# Fitting a minibinder to the immunity MXAN-0049 protein domain

How can a small helical protein grip a surface that mixes acidic side chains, aromatic rings and exposed loop backbone? It must cover the nonpolar patches while supplying partners for the polar groups it takes out of water. That is the problem posed by this site on the bacterial immunity MXAN-0049 protein domain-containing protein.

Target sequence: MTNEFDYYVLERDSSNTYPLIMCDEDSEHTEEYLYDYEDEKIPEPEVMEFTFSEPYFSKPVIGDYFSQPDSVISEKIKEVLAPMNILGIQLIPATVTSNKGDIYEDYYYVHIYNNIEAMDKENSKYDKGERSYFIDKFKLDENHLKDIPLKERLIFKLAEDLTMMLYHKSVVDAIMAVNPTGLKFTKVENWHI

Starting binder: MRRNEIVEYLRKHSNVTDQALAEALVDEAQKEFPDLDLDEEETPRLLAQAFKHGSFAALRKYL

Here is the predicted structure of the unmutated complex.
């Protein structure tokens, strides 16, 4: 039985052949979705449009995960997540266009609008900045989290640092079972800056 | 030069160890966020968080 407090931090695999992406400059709705809905569901979203960003690789590896500006997953991963009915996220269809004009369909933006203040301030190592916490390593505030049903926090962003995406082990195990490329999960207890 | 200091900070505190890649990412951040102030004290740490997690979109909240 997986512990309800077993979480992983999701990060991109920094292998130098996985391309980075950005919002398509001509896609106003994609820009709006990325920047204006951090804590709310997007109503009736249109297909989001991304392009490769510099630096371009001569032999890019097209994996199951693109990041920057945020998480975009392949249909392989989407088919794992969709039946789990995860609260606080949306899986929004997306296209990714390469710098050579290749179009990759069947990708999905993972819109996480579930933000939880969940860092244990007594047992974590951090600096409290003017606008963000700057976390060196952390423990989760289990006393706070236990008051939130697990099904409501399977995936969330840390309110102390909204760049940090936390996935419960039950979701991580399901994703890793399909051997995805382009991402990595690090246990919270092993994560450090 | 402040840009060079930020690039060196990113190489040590994110998943971006290549010099040219780190420079490109700072340039891309400046293009995406024209109001990004490289002289602001917290800017290197904000960029390092965003680059390490691959979540540039969250950076807008902090700018």
């Amino acid at each position: 039985m997986t512990n309800e407090f077993d979480y992983y931090v999701l990060e991109r695999d920094s292998s130098n052949t996985y391309p980075l992406i950005m919002c398509d400059e001509d896609s106003e709705h994609t820009e709006e979705y990325l920047y204006d809905y951090e804590d709310e569901k997007i109503p009736e979203p249109e297909v989001m449009e991304f392009t490769f960003s510099e630096p371009y690789f001569s032999k890019p590896v097209i994996g199951d995960y693109f990041s920057q500006p945020d998480s975009v997953i392949s249909e392989k991963i989407k088919e794992v997540l969709a039946p789990m009915n995860i609260l606080g996220i949306q899986l929004i269809p997306a296209t990714v266009t390469s710098n050579k004009g290749d179009i990759y369909e069947d990708y999905y933006y993972v819109h996480i609008y579930n933000n939880i203040e969940a860092m244990d301030k007594e047992n974590s190592k951090y600096d409290k900045g003017e606008r963000s916490y700057f976390i060196d390593k952390f423990k989760l505030d289990e006393n706070h989290l236990k008051d939130i049903p697990l099904k409501e926090r399977l995936i969330f962003k840390l309110a102390e640092d909204l760049t940090m995406m936390l996935y419960h082990k039950s979701v991580v195990d399901a994703i890793m079972a399909v051997n995805p490329t382009g991402l990595k999960f690090t246990k919270v207890e092993n994560w450090h800056i | 030069m402040r840009r060079n200091e930020i690039v060196e900070y990113l190489r040590k505190h994110s998943n971006v160890t290549d010099q040219a890649l780190a420079e490109a990412l700072v340039d891309e951040a400046q293009k995406e966020f024209p109001d990004l102030d490289l002289d602001e004290e917290e800017t290197p740490r904000l960029l390092a968080q965003a680059f390490k997690h691959g979540s540039f979109a969250a950076l807008r909240k902090y700018l």

All structures and outcomes here come from computation, so better and worse describe predictions, not measured affinities. Each round makes substitutions in the reference, the best binder so far, and only a predicted gain is carried forward.

## Round 1: R45->Y and F51->N

What happens when binder helix 3 trades a charge for a ring, and a ring for an amide?

Result: A large predicted loss. The model cannot place the binder reliably. Tyrosine cannot reproduce the salt bridge from binder R45 to target D127, and removing the F51 ring may disturb the binder's own packing. Either could be responsible.

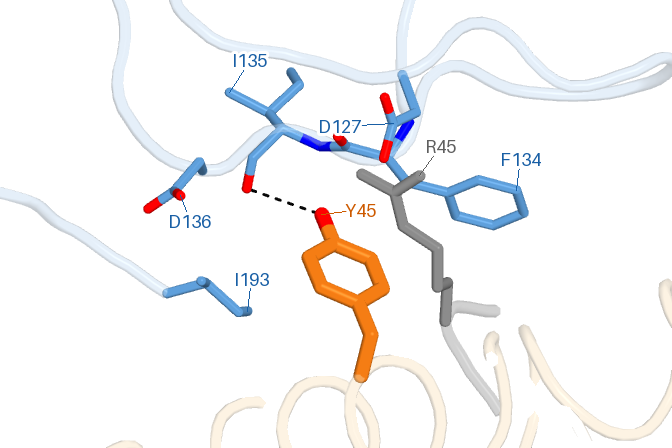
R45->Y near target D127 and F134, with the old side chain gray, the new one orange and target residues blue. Dashes in these pictures mark polar contacts in a single prediction; only those that persist from model to model count as bonds in the text.

## Round 2: V16->K and R60->P

How do a loop lysine and a proline in helix 4 fare?

Result: The pair is far inferior by the score, and no dependable complex emerges. Binder V16 has no lasting target contact, whereas R60 lies against target Y35 and pairs with D36. Proline removes that charge and tends to disrupt helices, making it the likelier, though unproven, cause.

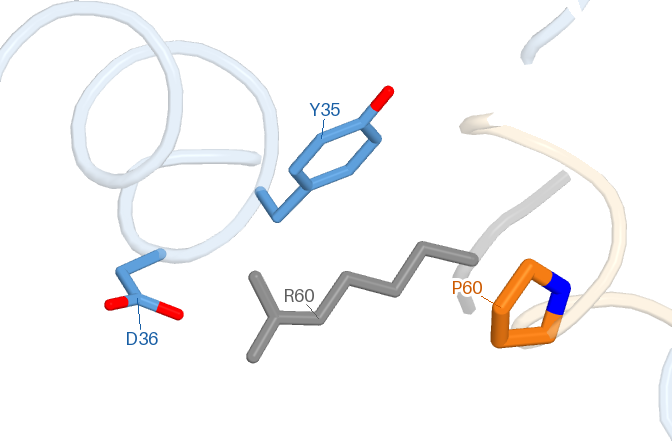
R60->P beside target Y35 and D36.

## Round 3: F56->V

What does a smaller, branched side chain do at the start of helix 4?

Result: The variant is predicted to bind worse. Binder F56 rests on target P69 and shares a backbone hydrogen bond with it, while valine keeps no stable contact. Binder E32 and F33 also lose contacts with target Y35, suggesting that the ring helps seat neighbouring parts of the binder.

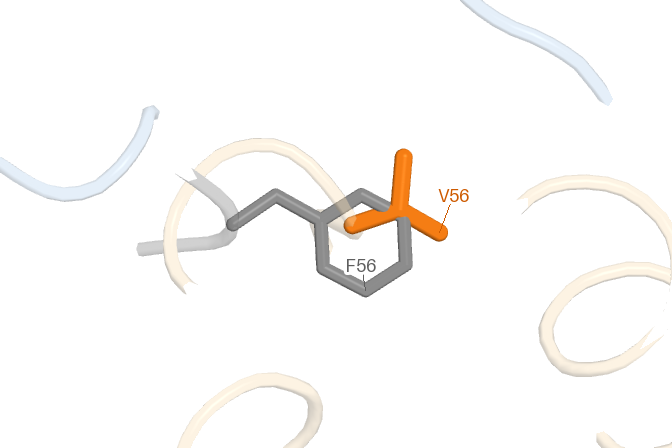
F56->V, with the old binder laid onto the new pose.

## Round 4: N15->Q and Y62->L

What follows from a longer loop amide and a leucine in helix 4?

Result: A predicted loss. Binder Q15 only grazes target S14. Binder Y62 touches target R131, S132 and L162 and hydrogen-bonds to the L162 backbone, but leucine retains only packing against R131. The missing ring and hydroxyl plausibly matter, although neither substitution is isolated.

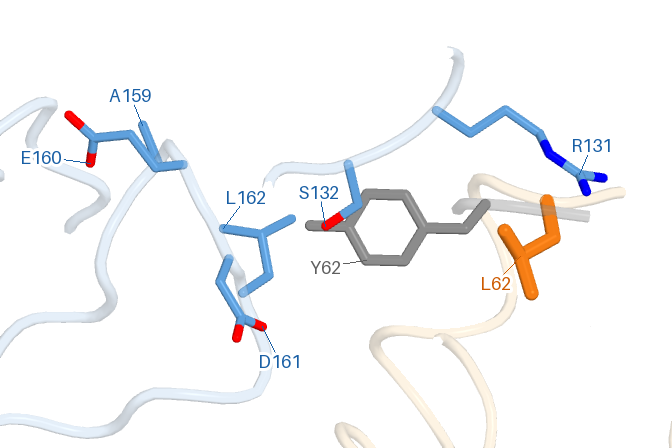
Y62->L among target R131, S132 and L162.

## Round 5: L25->S and Q49->F

Suppose helix 2 becomes more polar and helix 3 more hydrophobic: what changes?

Result: By the model, this variant is far less likely to bind, and its placement is uncertain. Serine offers target L20 little nonpolar surface, while phenylalanine cannot replace glutamine's hydrogen bonds to target S132 and D161. Both mismatches may contribute.

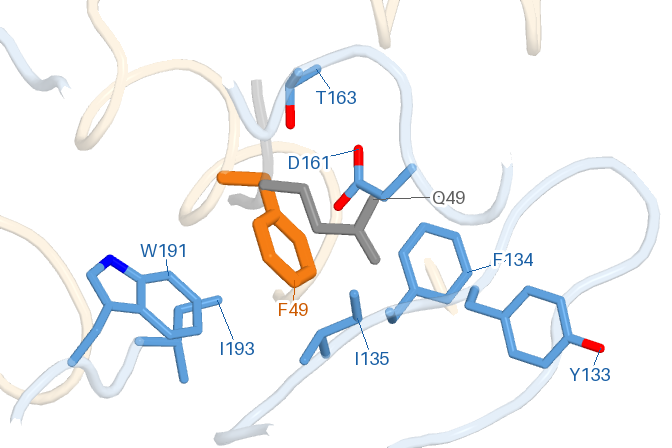
Q49->F near target F134, D161 and T163.

## Round 6: F51->H and G54->D

How does the region leading out of helix 3 respond to histidine and aspartate?

Result: Predicted binding is much worse, with no trustworthy docking arrangement. In the reference, both positions hydrogen-bond to target Q68 through their backbones. Aspartate may strain a turn suited to glycine, or histidine may pack less well within the binder.

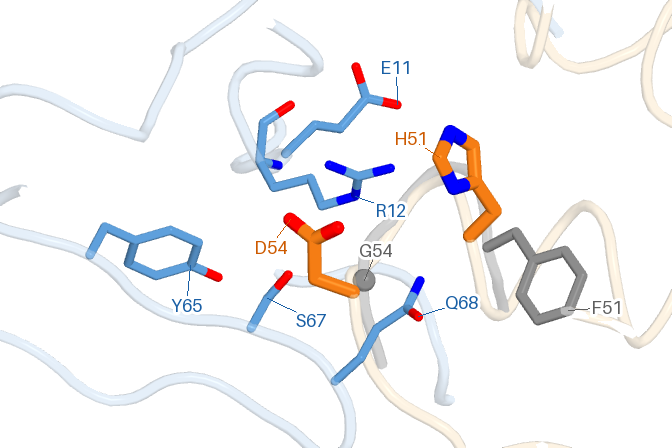
G54->D and F51->H laid onto the earlier pose, near target S67 and Q68.

## Round 7: A24->S

What does an added hydroxyl do on helix 2?

Result: The score is essentially unchanged, so alanine stays. Serine touches target P55 just as alanine does, and its hydroxyl finds no target partner. Binder F51 loses its backbone hydrogen bond to target Q68 without evident cost.

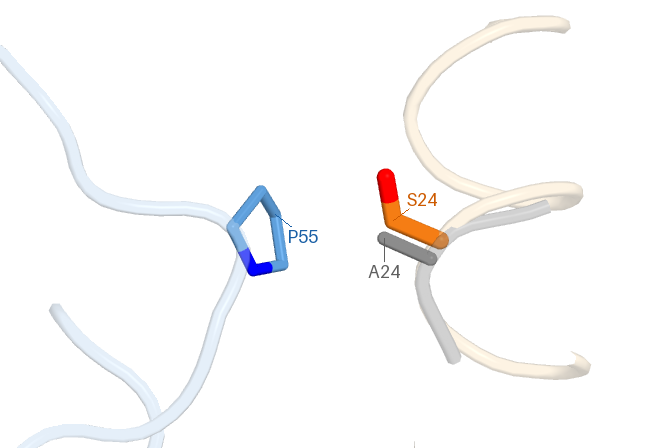
A24->S beside target P55.

## Round 8: L46->I and Y62->T

How do beta-branched residues fare in helices 3 and 4?

Result: They bring a large predicted loss and leave the binding mode unresolved. Isoleucine reshapes the side chain facing target F134, and threonine probably cannot reach as far as tyrosine toward target L162. Both also suit helices only moderately or poorly, and their effects cannot be separated.

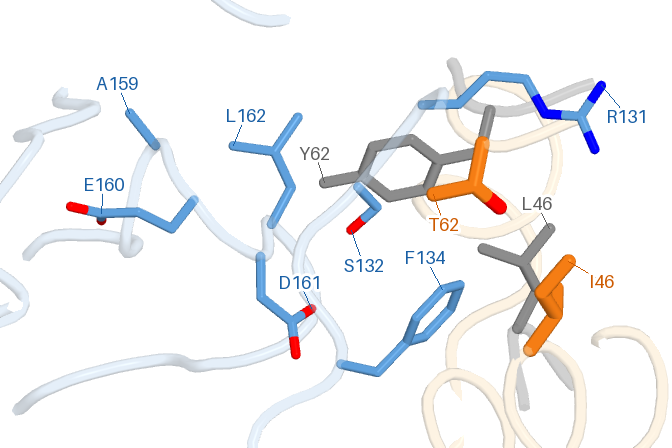
Y62->T and L46->I near target R131, F134 and L162.

## Round 9: N15->G

What happens when this loop position has no side chain?

Result: A predicted gain, and G15 enters the reference. The backbone hydrogen bond to target S14 disappears, leaving only a glancing touch, so the contacts do not explain the improvement.

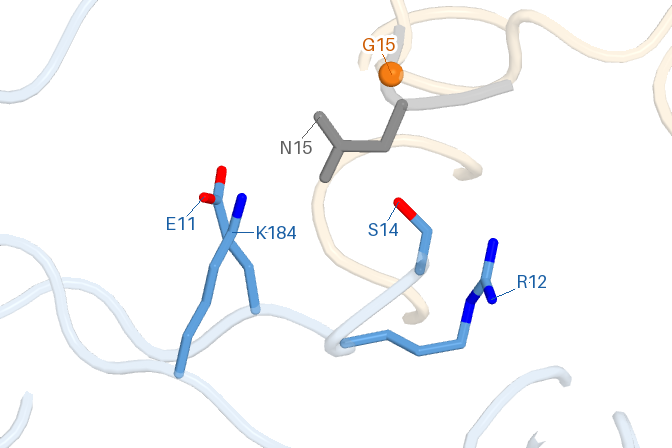
N15->G near target R12 and S14.

## Round 10: H53->N and S55->N

What do two asparagines do on either side of binder G54?

Result: The pair is predicted to bind better and is kept. Binder N53 gives up histidine's contacts with target E11, M164 and W191 but hydrogen-bonds to T163. Binder N55 adds a hydrogen bond to the target L162 backbone. Compact amides seem to suit this loop's polar groups, though neither earns the credit alone.

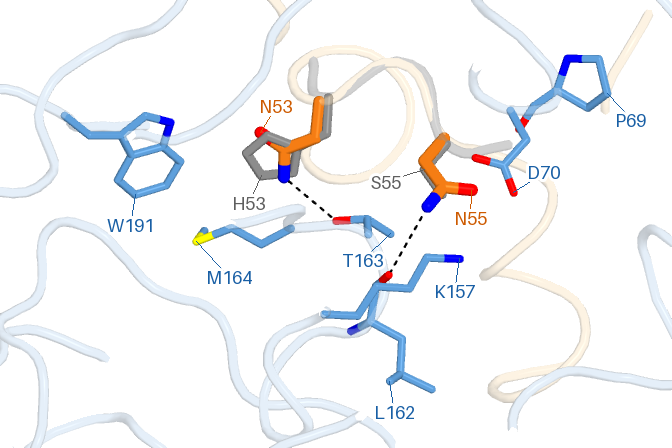
H53->N and S55->N near target L162, T163 and M164.

## Round 11: A50->K

What does a long, positive side chain do at this helix 3 position?

Result: The variant is far inferior by the score, with no reliable fit. Binder A50 lies just within reach of target Q68 and T163. Lysine probably lacks room there, or buries its charge without a partner.

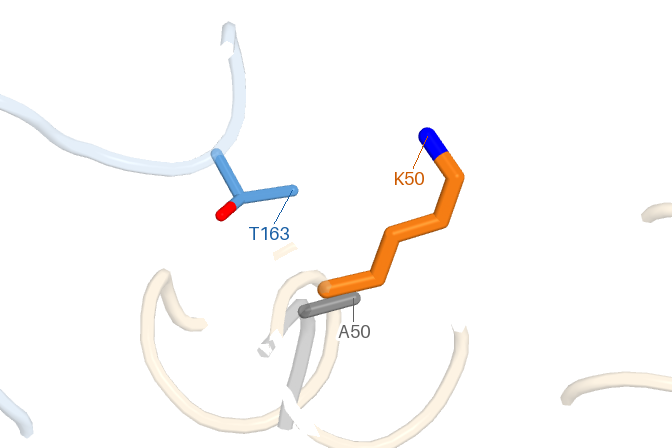
A50->K laid onto the earlier pose, beside target T163.

## Round 12: L21->E, E42->A and A57->F

What comes of adding one acid, removing another and introducing a ring?

Result: A large predicted loss. Binder E21 gains a salt bridge to target R12, but A42 forfeits the one to R131 and a hydrogen bond to the E130 backbone. Binder F57 reaches target C23 and L34, while its neighbour F56 loses packing against target P69, perhaps through crowding. New contacts need not outweigh those surrendered.

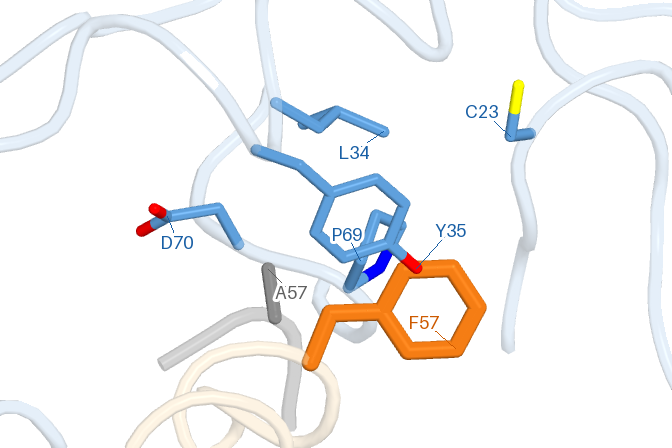
A57->F among target C23, L34, Y35 and P69.

## Round 13: F56->Y

How does a hydroxyl on this ring affect the design?

Result: Tyrosine is superior by the score and joins the reference. It preserves packing against target Q68 and P69 and adds a hydrogen bond from its own backbone to Q68. Binder G54 switches from target Q68 to S67, and binder L25 and E28 gain contacts with target Q68 and M22. The benefit may come from subtle reseating, since the hydroxyl has no evident target partner.

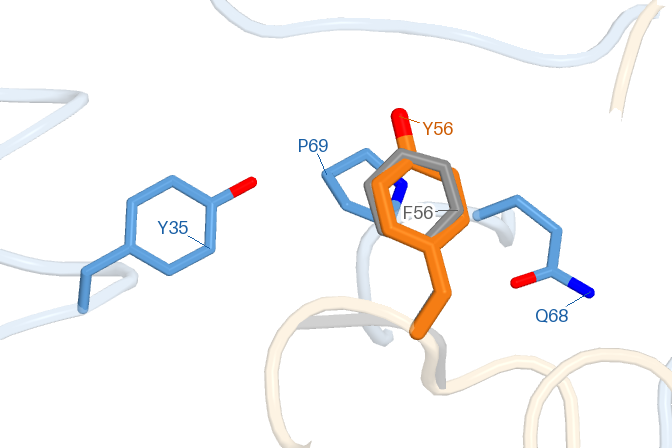
F56->Y near target Y35, Q68 and P69.

## Round 14: L21->E and E28->Q

What if helix 2 gains an acid at one position and loses one at another?

Result: The model finds binding more likely, and both substitutions stay. Binder E21 exchanges packing against target L20 and P55 for a salt bridge to R12. Binder Q28 still touches target M22, and binder K31 now pairs with target E25. This suggests that round 12's loss comes from E42->A, A57->F or both.

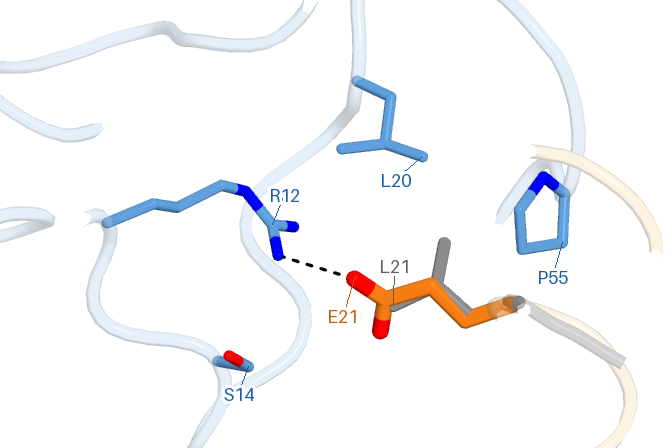
L21->E near target R12, L20 and P55.

## Round 15: G15->N, E40->D and K52->H

How does restoring asparagine combine with a shorter acid and a histidine?

Result: A predicted gain, so all three carry forward. Binder D40 forms a salt bridge with target R131, which glutamate only brushes. Binder H52 replaces lysine's salt bridge to target E11 with a hydrogen bond and stays against W191 and I193. Binder N15 scarcely meets target S14, so round 9 and the contacts both point toward the other two substitutions.

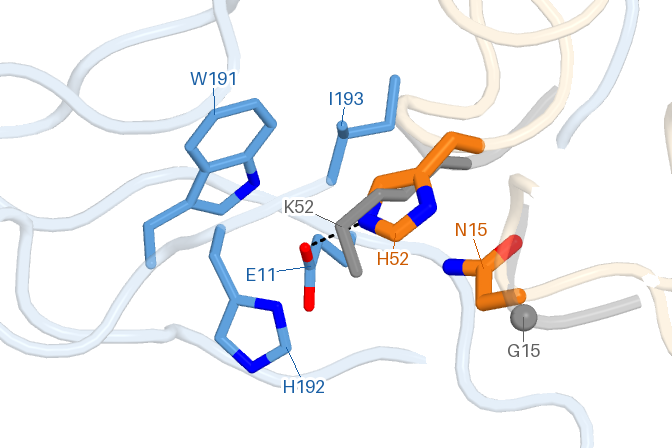
K52->H and G15->N, with target E11, W191 and I193.

## Round 16: A24->S and R60->K

What does serine do in this newer reference, alongside a different basic residue?

Result: No clear predicted change, and the reference stands. Binder S24 now hydrogen-bonds to target S53 and the E54 backbone. Binder K60 still lies against target Y35 but lacks the D36 salt bridge. The effects may cancel, or both may be small.

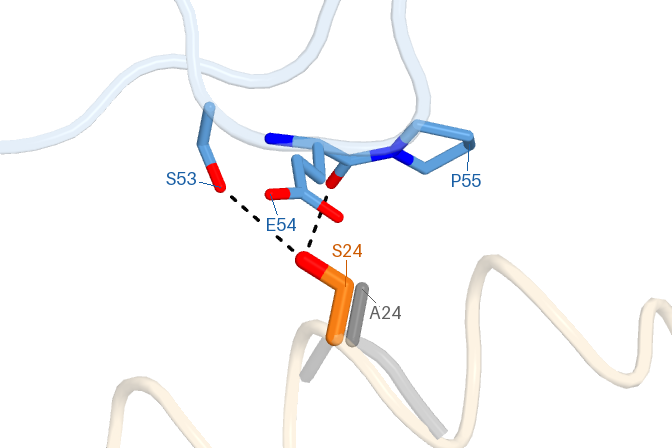
A24->S near target S53, E54 and P55.

## Round 17: E32->A and R60->K

What if the same lysine accompanies removal of an acid?

Result: The variant is about level by the score and is not kept. Alanine removes a negative charge near target E31, along with a hydrogen bond to target Y35. Salt bridges to target D36 and E38 also vanish. Reduced repulsion may offset those losses.

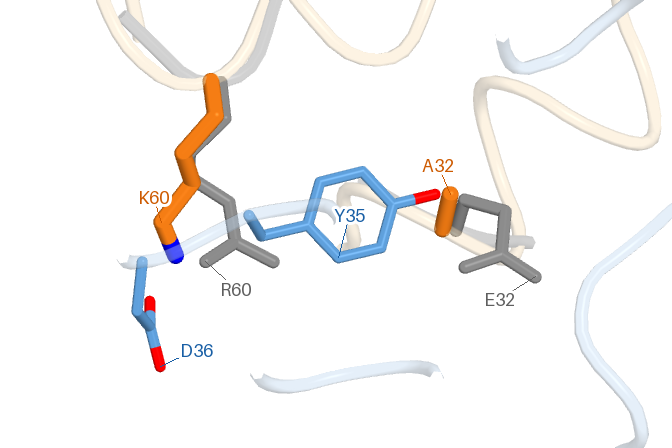
R60->K and E32->A beside target Y35 and D36.

## Round 18: A29->V and A48->V

What does extra nonpolar bulk do in helices 2 and 3?

Result: Predicted binding stays much the same, so both alanines remain. Binder V29 makes no lasting target contact. Binder V48 reaches target I193, but hydrogen bonds to target E11 and L162 disappear elsewhere, possibly cancelling the added packing.

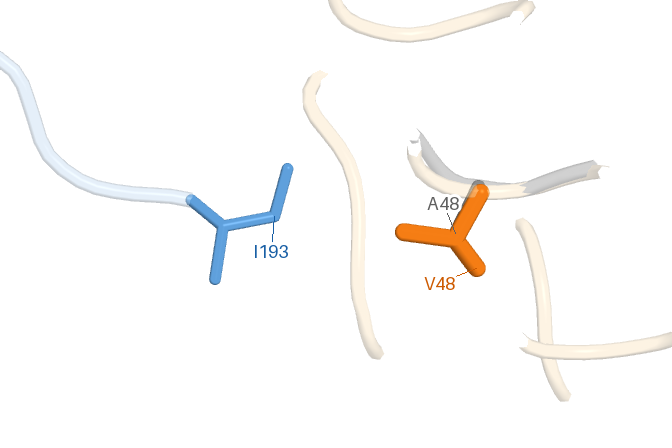
A48->V beside target I193.

## What the target asks of a binder

The best design is the round 15 reference, predicted to bind far better than the start. It carries L21->E, E28->Q, E40->D, K52->H, H53->N, S55->N and F56->Y, with position 15 back to asparagine.

Final binder: MRRNEIVEYLRKHSNVTDQAEAEALVDQAQKEFPDLDLDDEETPRLLAQAFHNGNYAALRKYL

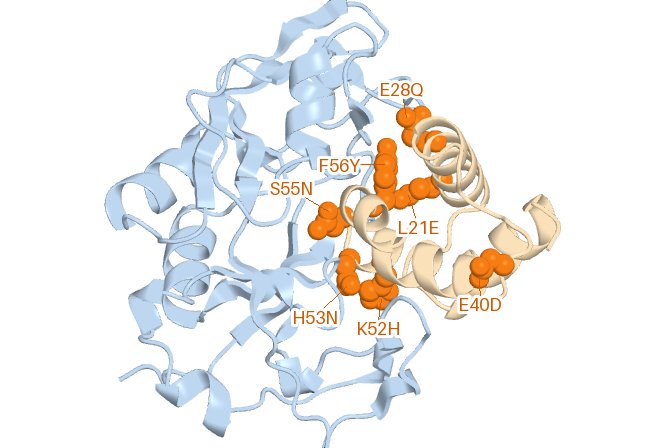
The final complex, with the target pale blue, the binder pale orange and side chains that differ from the start as orange spheres.

The predictions favor an interface centred on binder helices 3 and 4 and the turn between them. Amides at binder positions 49, 53 and 55 supply hydrogen bonds to the target loop from D161 to T163. Aromatic residues flank them: binder Y56 against target Q68 and P69, binder Y62 against target R131 and L162, and binder H52 against target W191. Binder leucines 25 and 46 cover target L20 and F134.

Around this centre, the favored design matches charge locally. Binder E21 meets target R12, binder D40 and E42 meet target R131, and binder R45 meets target D127. The salt bridge from binder R60 to target D36 appears more dispensable.

The predictions argue most directly against lysine at binder position 50 and valine at 56. With less certainty, because the substitutions come in groups, they also discourage proline in helix 4, larger residues at G54 or A57, and replacing R45, Q49, F51 or Y62.